An antibody binding the (S)-ureidoglycine aminohydrolase cupin domain-containing protein of Gammaproteobacteria faces a mixed chemical problem. The site sets hydrocarbon and aromatic side chains among amides, charges and exposed backbone, and any polar group stripped of water needs a new partner. Every structure and binding effect described here is computed, and none is measured.

Target sequence: MAPERCLRGQPEQTLWNQFQDSTKQMLSGIWECTEGKWNADYSSKNEFCHILAGKVVLTDEAGGASTFSVGDSFVIPAGFVGTWEVLEPVRKLYVIVTPN

Starting antibody Fv: VH: QVQLVESGGGVVRPGRSLRLSCAASGFTSDNYEMNWVRQAPGKGLEWVAYILELLDIEYYRDSVKGRFTISRDDSKNTLYLQMNSLRTEDTAVYYCARDGDNSASDYPFSNSLAVWGLGTTVTVSS VL: DIVMTQSPLSLSVTPGEPASISCRSSQSLVLSNGNYKLDWYLQKPGHSPQLLIYLASNRHSGVPDRFSGSGSGTEYTLKISRVEAEDVGVYYCMQNLPPRLTFGQGTKLEIK

Modelled complex:
């Protein structure tokens, strides 16, 4: 990720983007990331997440924080602005859909 | 129609910098895999880097990691390759390439380079 | 990195005759869904590369049916059933198993 988005650590991502539909509006696969924290902006996408390993915190602009760990599923809706924080190295299954 | 047009190539001395541009038209490039591929004179194709901006992902070949930076400007629908600390072995034609719209199989992710620009030439010599 | 090795590196073919190009990878290119992440490209003289085959065996749009791809695991083949003058150029295989992309050395095809 761009260094200017990083707030803590040097998080390193690995992506296996295993599916894209013909319009490129829906993408799905496996994502991993090492410990760190960064600014996130979901103004152009919705994301379904299922945590396969690790622990993360999403915090919105109002300071509302949600913690997710192995076995949890959640949706990050379009319009979310806040932070991702990886507390333990994470693996997730994701589905991203652009709202167009 | 989908088009990719590269620019910014030139002749420079080792240790200097260049920025290549790839102007995209006929599609919005932020949810495509955008690539740089190079070809040294008389040599084969060599992948350099790609970006999938929607997922905030950049990857580089090892020999350019730390020297080259791939990026996009949304307002211009333009892909960039910032090349710092250029070496003579970086001399090549640099192509911009995009992945495909359609996968007939519908399940596997396709990183196939379906759309190519015409290339821009970078010469690094003393 | 996954090394891609092509053979032969050069082919000279009489028009109308078949041609076959092999590509070997240092690791299996299989995805969990059984697909193989192997493409074939053609670069005609003085032109940019063009995609011919993706996922080892699928023809890209507009590619004539005389081109076919096959293979599995670490061994892949591009076949041209009947070579035409327009087929002249350099053929590359490429693996695209994430996260990196690797081309073979290229195979130059010429007309006798």
């Amino acid at each position: 990720m761009a260094p200017e988005r990083c707030l803590r650590g040097q998080p390193e991502q690995t992506l296996w983007n295993q599916f894209q539909d013909s319009t490129k509006q829906m993408l799905s696969g496996i994502w991993e990331c090492t410990e760190g924290k960064w600014n996130a902006d979901y103004s152009s996408k919705n994301e379904f997440c299922h945590i396969l390993a690790g622990k993360v915190v999403l915090t919105d602009e109002a300071g509302g924080a949600s913690t997710f760990s192995v076995g949890d599923s959640f949706v990050i809706p379009a319009g979310f602005v806040g932070t991702w924080e990886v507390l333990e190295p994470v693996r997730k299954l994701y589905v991203i859909v652009t709202p167009n | 129609q989908v088009q990719l047009v590269e620019s910014g190539g030139g002749v420079v001395r080792p240790g200097r910098s260049l920025r290549l541009s790839c102007a995209a038209s006929g599609f919005t490039s932020d949810n495509y895999e955008m690539n740089w591929v190079r070809q040294a004179p008389g040599k084969g194709l060599e992948w350099v880097a790609y970006i999938l901006e929607l997922l905030d992902i950049e990857y580089y070949r090892d020999s350019v990691k730390g020297r080259f930076t791939i990026s996009r400007d949304d307002s211009k629908n333009t892909l960039y390759l910032q090349m710092n600390s250029l070496r003579t072995e970086d001399t090549a034609v640099y192509y911009c390439a995009r992945d495909g719209d359609n996968s007939a199989s519908d399940y596997p992710f396709s990183n196939s380079l379906a759309v190519w620009g015409l290339g821009t030439t970078v010469t690094v010599s003393s | 990195d996954i090394v891609m090795t092509q053979s032969p590196l050069s082919l000279s073919v009489t028009p109308g005759e078949p041609a076959s190009i092999s590509c070997r990878s240092s690791q299996s290119l299989v995805l969990s869904n059984g697909n193989y992440k192997l493409d074939w490209y053609l670069q005609k003289p003085g032109h940019s590369p063009q995609l011919l085959i993706y996922l080892a065996s699928n023809r890209h749009s507009g590619v004539p049916d005389r081109f076919s791809g096959s293979g599995s695991g670490t061994e892949y083949t591009l076949k041209i059933s009947r070579v035409e003058a327009e087929d002249v150029g350099v053929y590359y295989c490429m693996q695209n198993l994430p996260p990196r992309l690797t081309f073979g050395q290229g195979t130059k095809l010429e007309i006798k």

Binder residues carry the prefix VH or VL, and unprefixed residues belong to the target. Numbering is sequential along each chain and follows no antibody scheme. Each variant is built on and compared with the current lead, initially the starting design.

Seemingly, the variant with VH I57->L and VH D106->P has far lower predicted affinity than the starting design. VH I57, in CDR-H2, rests against target strand residues Q13 and L15, whereas VH D106 in CDR-H3 has no stable contact. The variant cannot be placed reliably on the target, so either the altered branching or the backbone constraint of proline could be responsible.

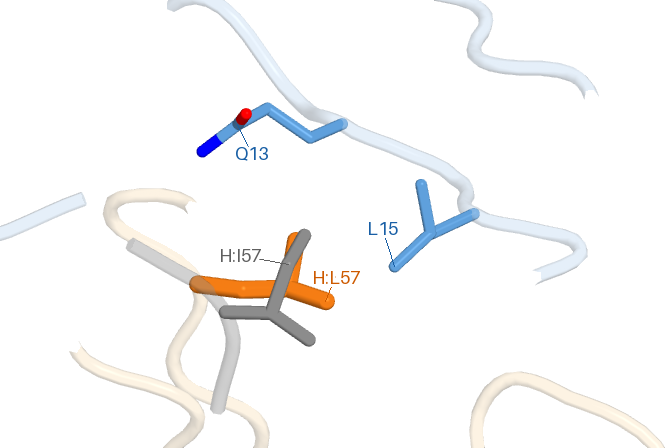
VH I57->L is shown with the old side chain gray, the new one orange, and target Q13 and L15 blue. Dashes in these pictures mark polar contacts in a single prediction; the description keeps to bonds found in a majority of the models.

Here VL L31->Q and VL K37->Y are examined, and predicted binding is enhanced. Neither CDR-L1 residue previously holds a steady contact. The new glutamine grazes W16, the tyrosine remains unengaged, and VH F109 gains packing against Q20. These modest changes do not show which substitution helps, and both pass into the current lead.

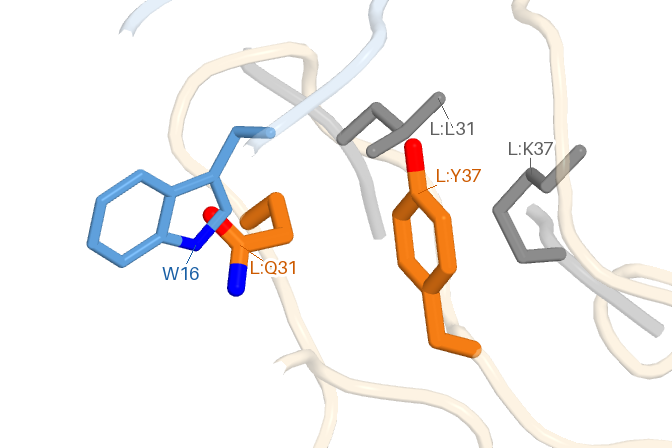
VL L31->Q and VL K37->Y are shown with target W16.

With VH L52->I and VH D56->G, affinity is expected to fall sharply. The aspartate forms a salt bridge with helical R5, lies against M1 and R5, and hydrogen-bonds to M1, A2 and Q13. Glycine offers only backbone bonds to R5 and Q13, while the isoleucine loses the leucine's faint contact with L15 and N17. Removing the carboxylate is a plausible cause, although VH E58 takes over the pairing with R5.

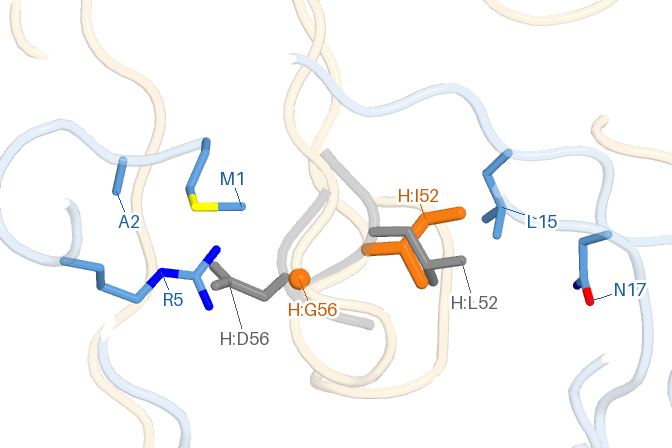
VH D56->G and VH L52->I are shown with target M1, A2, R5, L15 and N17.

The computed affinity of the variant with VH S103->Q and VH A104->Q decreases. Both small CDR-H3 residues skim loop residue S22, and afterwards only VH Q103 does. Elsewhere VH D56 loses its bond to A2, while VH Y59 gains contact with Q13 and T14. The longer amides apparently find no partner to repay their bulk.

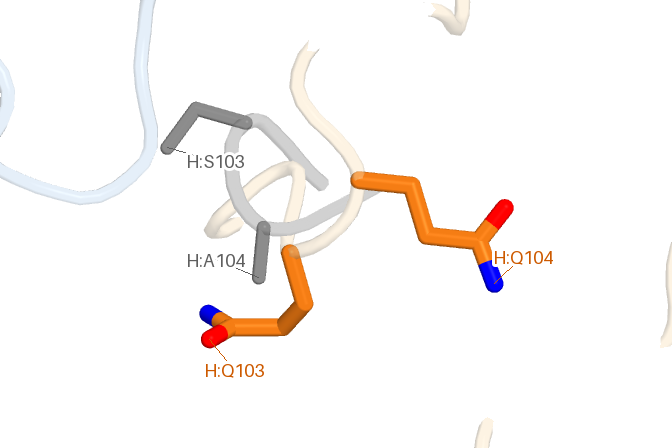
VH S103->Q and VH A104->Q are shown with the old binder laid onto the new pose.

Following VH E58->D and VH S103->G, modelled affinity drops far below that of the current lead. The glutamate lies against M1 and bonds to the backbone of M1 and A2, whereas the shorter aspartate keeps only the M1 bond. VH D56 also lets go of both residues. Since the glycine still skims S22, a looser hold on the target's N-terminus seems the likelier explanation.

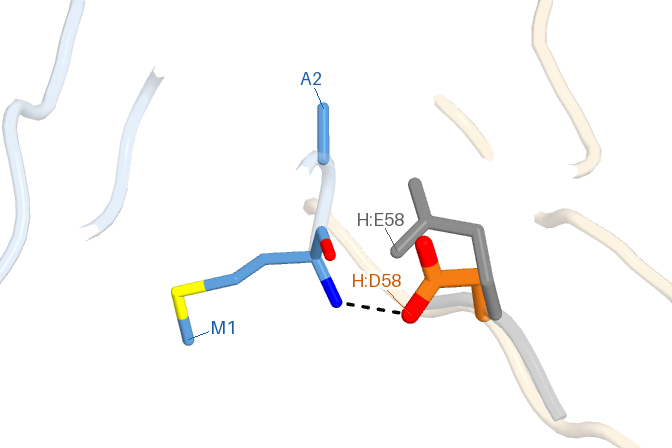
VH E58->D is shown with target M1 and A2.

The variant with VH L52->G and VL S32->T appears to have much lower predicted affinity. VH L52 only brushes L15 and N17, and VL S32 has no persistent partner. No dependable bound arrangement emerges afterwards. Glycine may loosen CDR-H2, but the contacts cannot establish this.

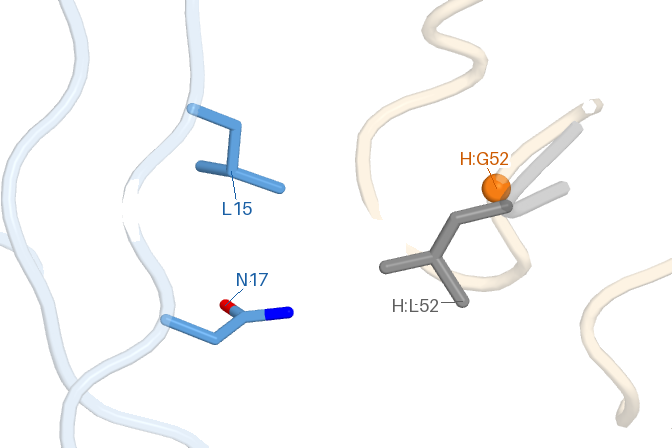
VH L52->G is shown with target L15 and N17.

Here VH I57->S is combined with VL P98->W, and predicted binding is diminished. Serine scarcely reaches Q13 and L15, which the isoleucine covers. In CDR-L3, tryptophan keeps the proline's contact with W16 but exchanges L15 for T14. Both substitutions thus withdraw nonpolar surface from L15, which, together with VH D56 releasing M1 and A2, may outweigh a new salt bridge from VH D56 to K45.

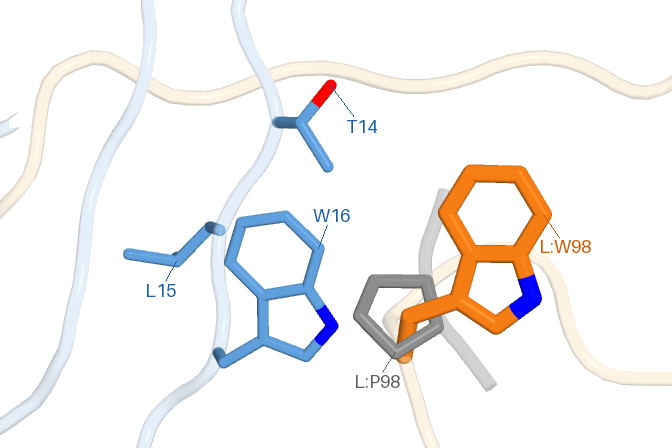
VL P98->W is shown with target T14, L15 and W16.

With VH D56->Y alone, affinity is predicted to decrease. The tyrosine still lies against M1 and R5, reaches W38 and A40, and bonds to the D41 backbone. It forfeits the R5 salt bridge and the hydrogen bonds to M1 and A2, suggesting that broader packing cannot replace a well-placed negative charge.

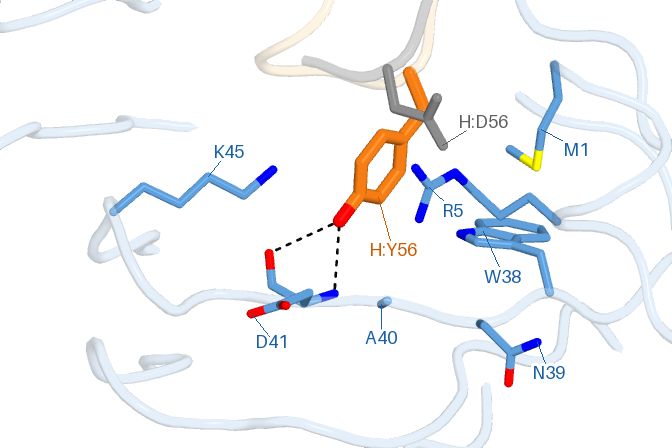
VH D56->Y is shown with target residues including M1, R5, W38, A40 and D41.

The modelled affinity of the variant with VH I57->F and VH S103->D declines. Phenylalanine retains Q13 and L15 and adds T14, while the aspartate loses the serine's light contact with S22. VH D56 again releases M1 and A2. The ring may displace its neighbour, although a cost from the added charge cannot be excluded.

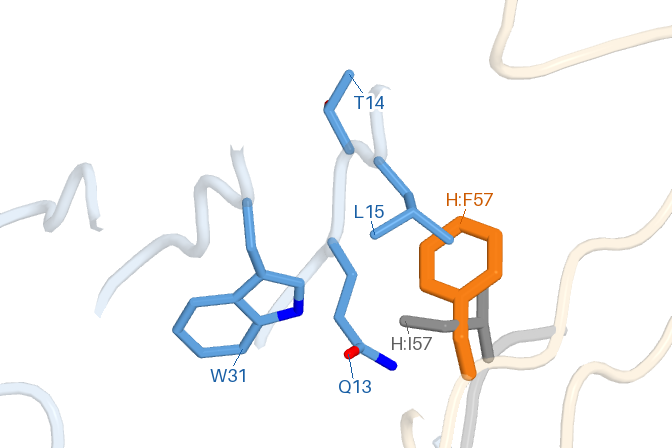
VH I57->F is shown with target Q13, T14, L15 and W31.

After VH L55->T, predicted affinity falls steeply relative to the current lead. The leucine spans a hydrophobic patch formed by L15, Y94 and I96. Threonine, shorter and partly polar, reaches only L15, and VH D56 loses the N-terminus. This single substitution suggests that covering the patch also steadies the rest of the loop.

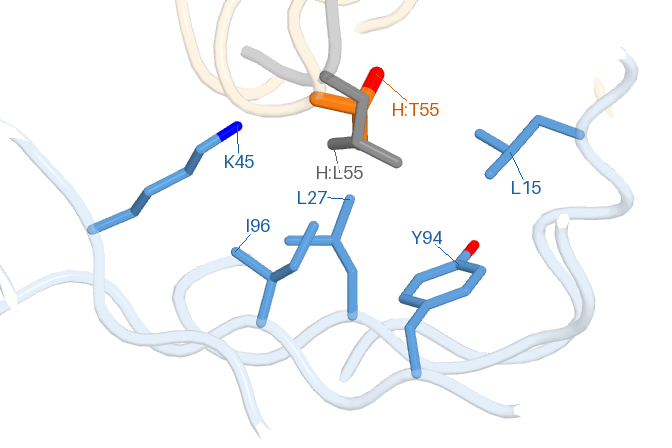
VH L55->T is shown with target L15, L27, K45, Y94 and I96.

Seemingly, the VH L54->R variant has far lower computed affinity than the current lead. Leucine fits against L27, K45 and T98, whereas arginine retains only the T98 packing and the backbone bond to K45. VH N31 also loses its bond to K24, and VH D56 its hold on M1. A cation is probably ill suited to a place bordered by leucine and lysine.

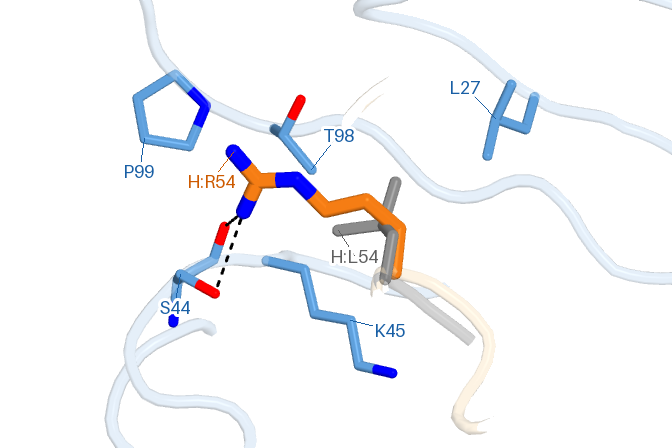
VH L54->R is shown with target L27, S44, K45, T98 and P99.

Here VH E58->R is examined, and modelled binding is strengthened. Arginine gives up the glutamate's hydrogen bonds to the M1 and A2 backbone but extends its packing from M1 to A2, and VH F109 gains F19. Reach may matter more here than negative charge, consistent with the earlier aspartate variant. The substitution joins the current lead.

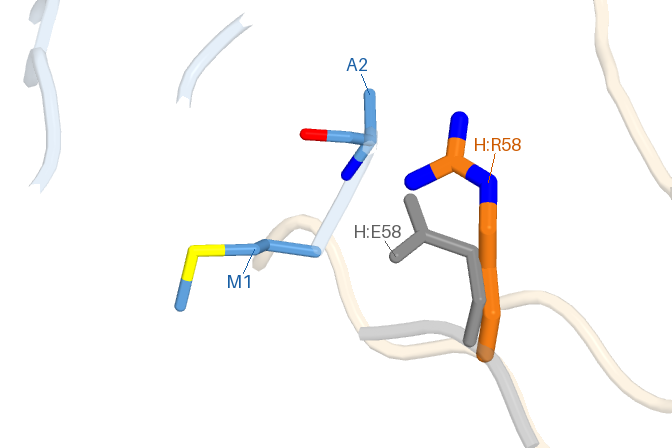
VH E58->R is shown with target M1 and A2.

With VH Y32->V, affinity is expected to increase. The CDR-H1 tyrosine leans on K24, whereas valine has no steady partner. Neighbouring VH N31, however, gains hydrogen bonds to Q20 and T98, and VH Y59 gains one to the Q13 backbone. Removing the ring may let the binder settle into these bonds, despite lost packing of VH L54 on K45, VH L55 on Y94 and VH R58 on M1. This variant becomes the current lead.

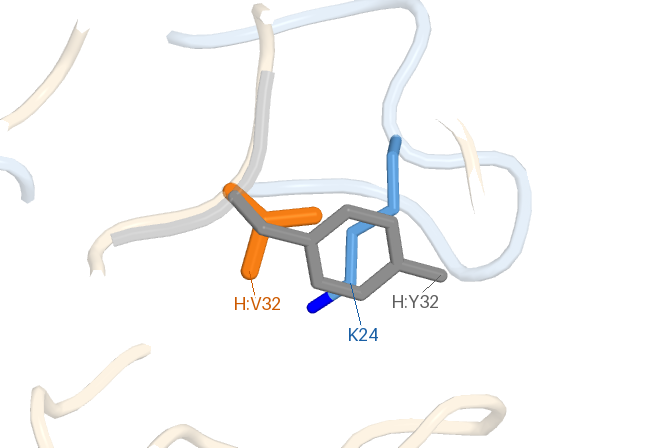
VH Y32->V is shown with target K24.

The predicted affinity of the VL P98->V variant decreases. Proline lies along T14, L15 and W16, while valine merely grazes W16, and CDR-L1 loses contacts with W16 and Q18. The proline ring probably shapes the loop to fit this strand, a reading that also suits the tryptophan variant.

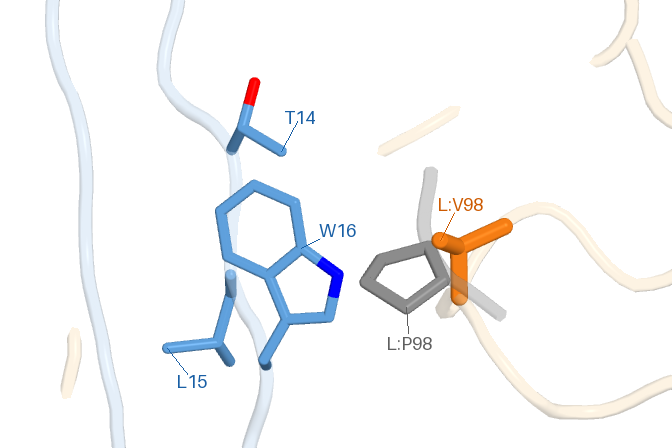
VL P98->V is shown with target T14, L15 and W16.

Following VH I57->F and VH P108->V, computed affinity decreases greatly against the current lead. Phenylalanine again adds T14, but VH Y59 loses its bonds to the Q13 and L15 backbone. In CDR-H3, valine lacks the proline's slight contact with Q18, and VH Y107 leaves F19. Either loop could account for the loss, since neither substitution is tested alone.

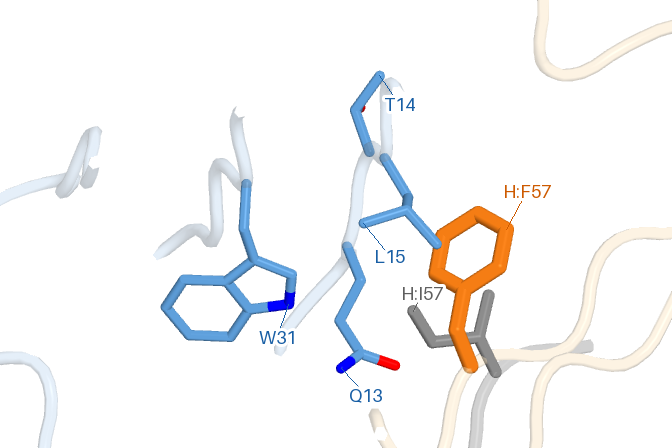
VH I57->F is shown beside target Q13, T14, L15 and W31.

The VH Y59->Q variant appears to have lower predicted affinity than the current lead. Tyrosine hydrogen-bonds to the backbone of Q13 and L15, and glutamine keeps only Q13. VH N31 loses T98 and VL Q31 loses W16 and Q18, although VH K65 gains a salt bridge with E12. A rigid ring presumably positions its polar group better than a flexible chain does.

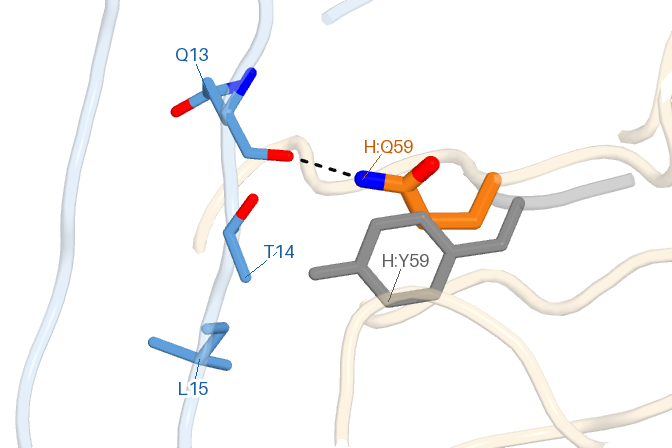
VH Y59->Q is shown with target Q13, T14 and L15.

The best design overall carries VL L31->Q, VL K37->Y, VH E58->R and VH Y32->V. It is predicted to bind far better than the start, and its interface is modelled with confidence.

Final sequence: VH: QVQLVESGGGVVRPGRSLRLSCAASGFTSDNVEMNWVRQAPGKGLEWVAYILELLDIRYYRDSVKGRFTISRDDSKNTLYLQMNSLRTEDTAVYYCARDGDNSASDYPFSNSLAVWGLGTTVTVSS VL: DIVMTQSPLSLSVTPGEPASISCRSSQSLVQSNGNYYLDWYLQKPGHSPQLLIYLASNRHSGVPDRFSGSGSGTEYTLKISRVEAEDVGVYYCMQNLPPRLTFGQGTKLEIK

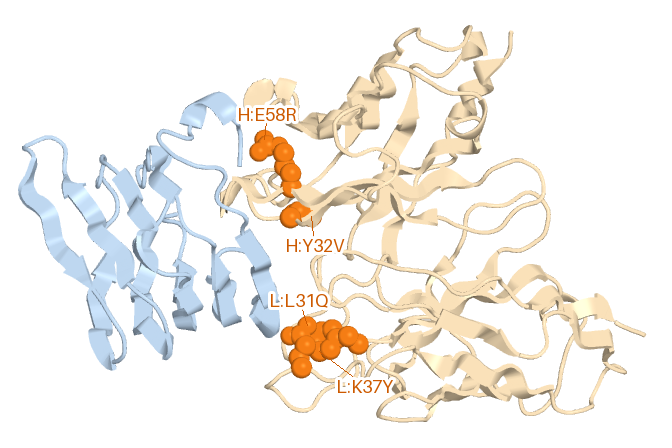
The final complex is shown with the target pale blue, the binder pale orange, and side chains that differ from the start as orange spheres.

The predictions favor an interface centred on CDR-H2, with leucines at VH 54 and VH 55 covering L27, T98, L15 and I96, an aspartate at VH 56 pairing with R5, and a tyrosine at VH 59 bonding to the strand backbone. Isoleucine at VH 57 also appears preferable, although its replacements all come with a second substitution. Around this core, VL P98 fits the strand from T14 to W16, VH F109 covers N17 to Q20, VH N31 and VH D99 engage K24, and polar CDR-L1 residues meet Q18. Arginine is favored over glutamate at VH 58, and valine over tyrosine at VH 32. The predictions disfavor polar or charged replacements for the core leucines, loss of the VH 56 carboxylate, and removal of the rigid rings at VH 59 and VL 98.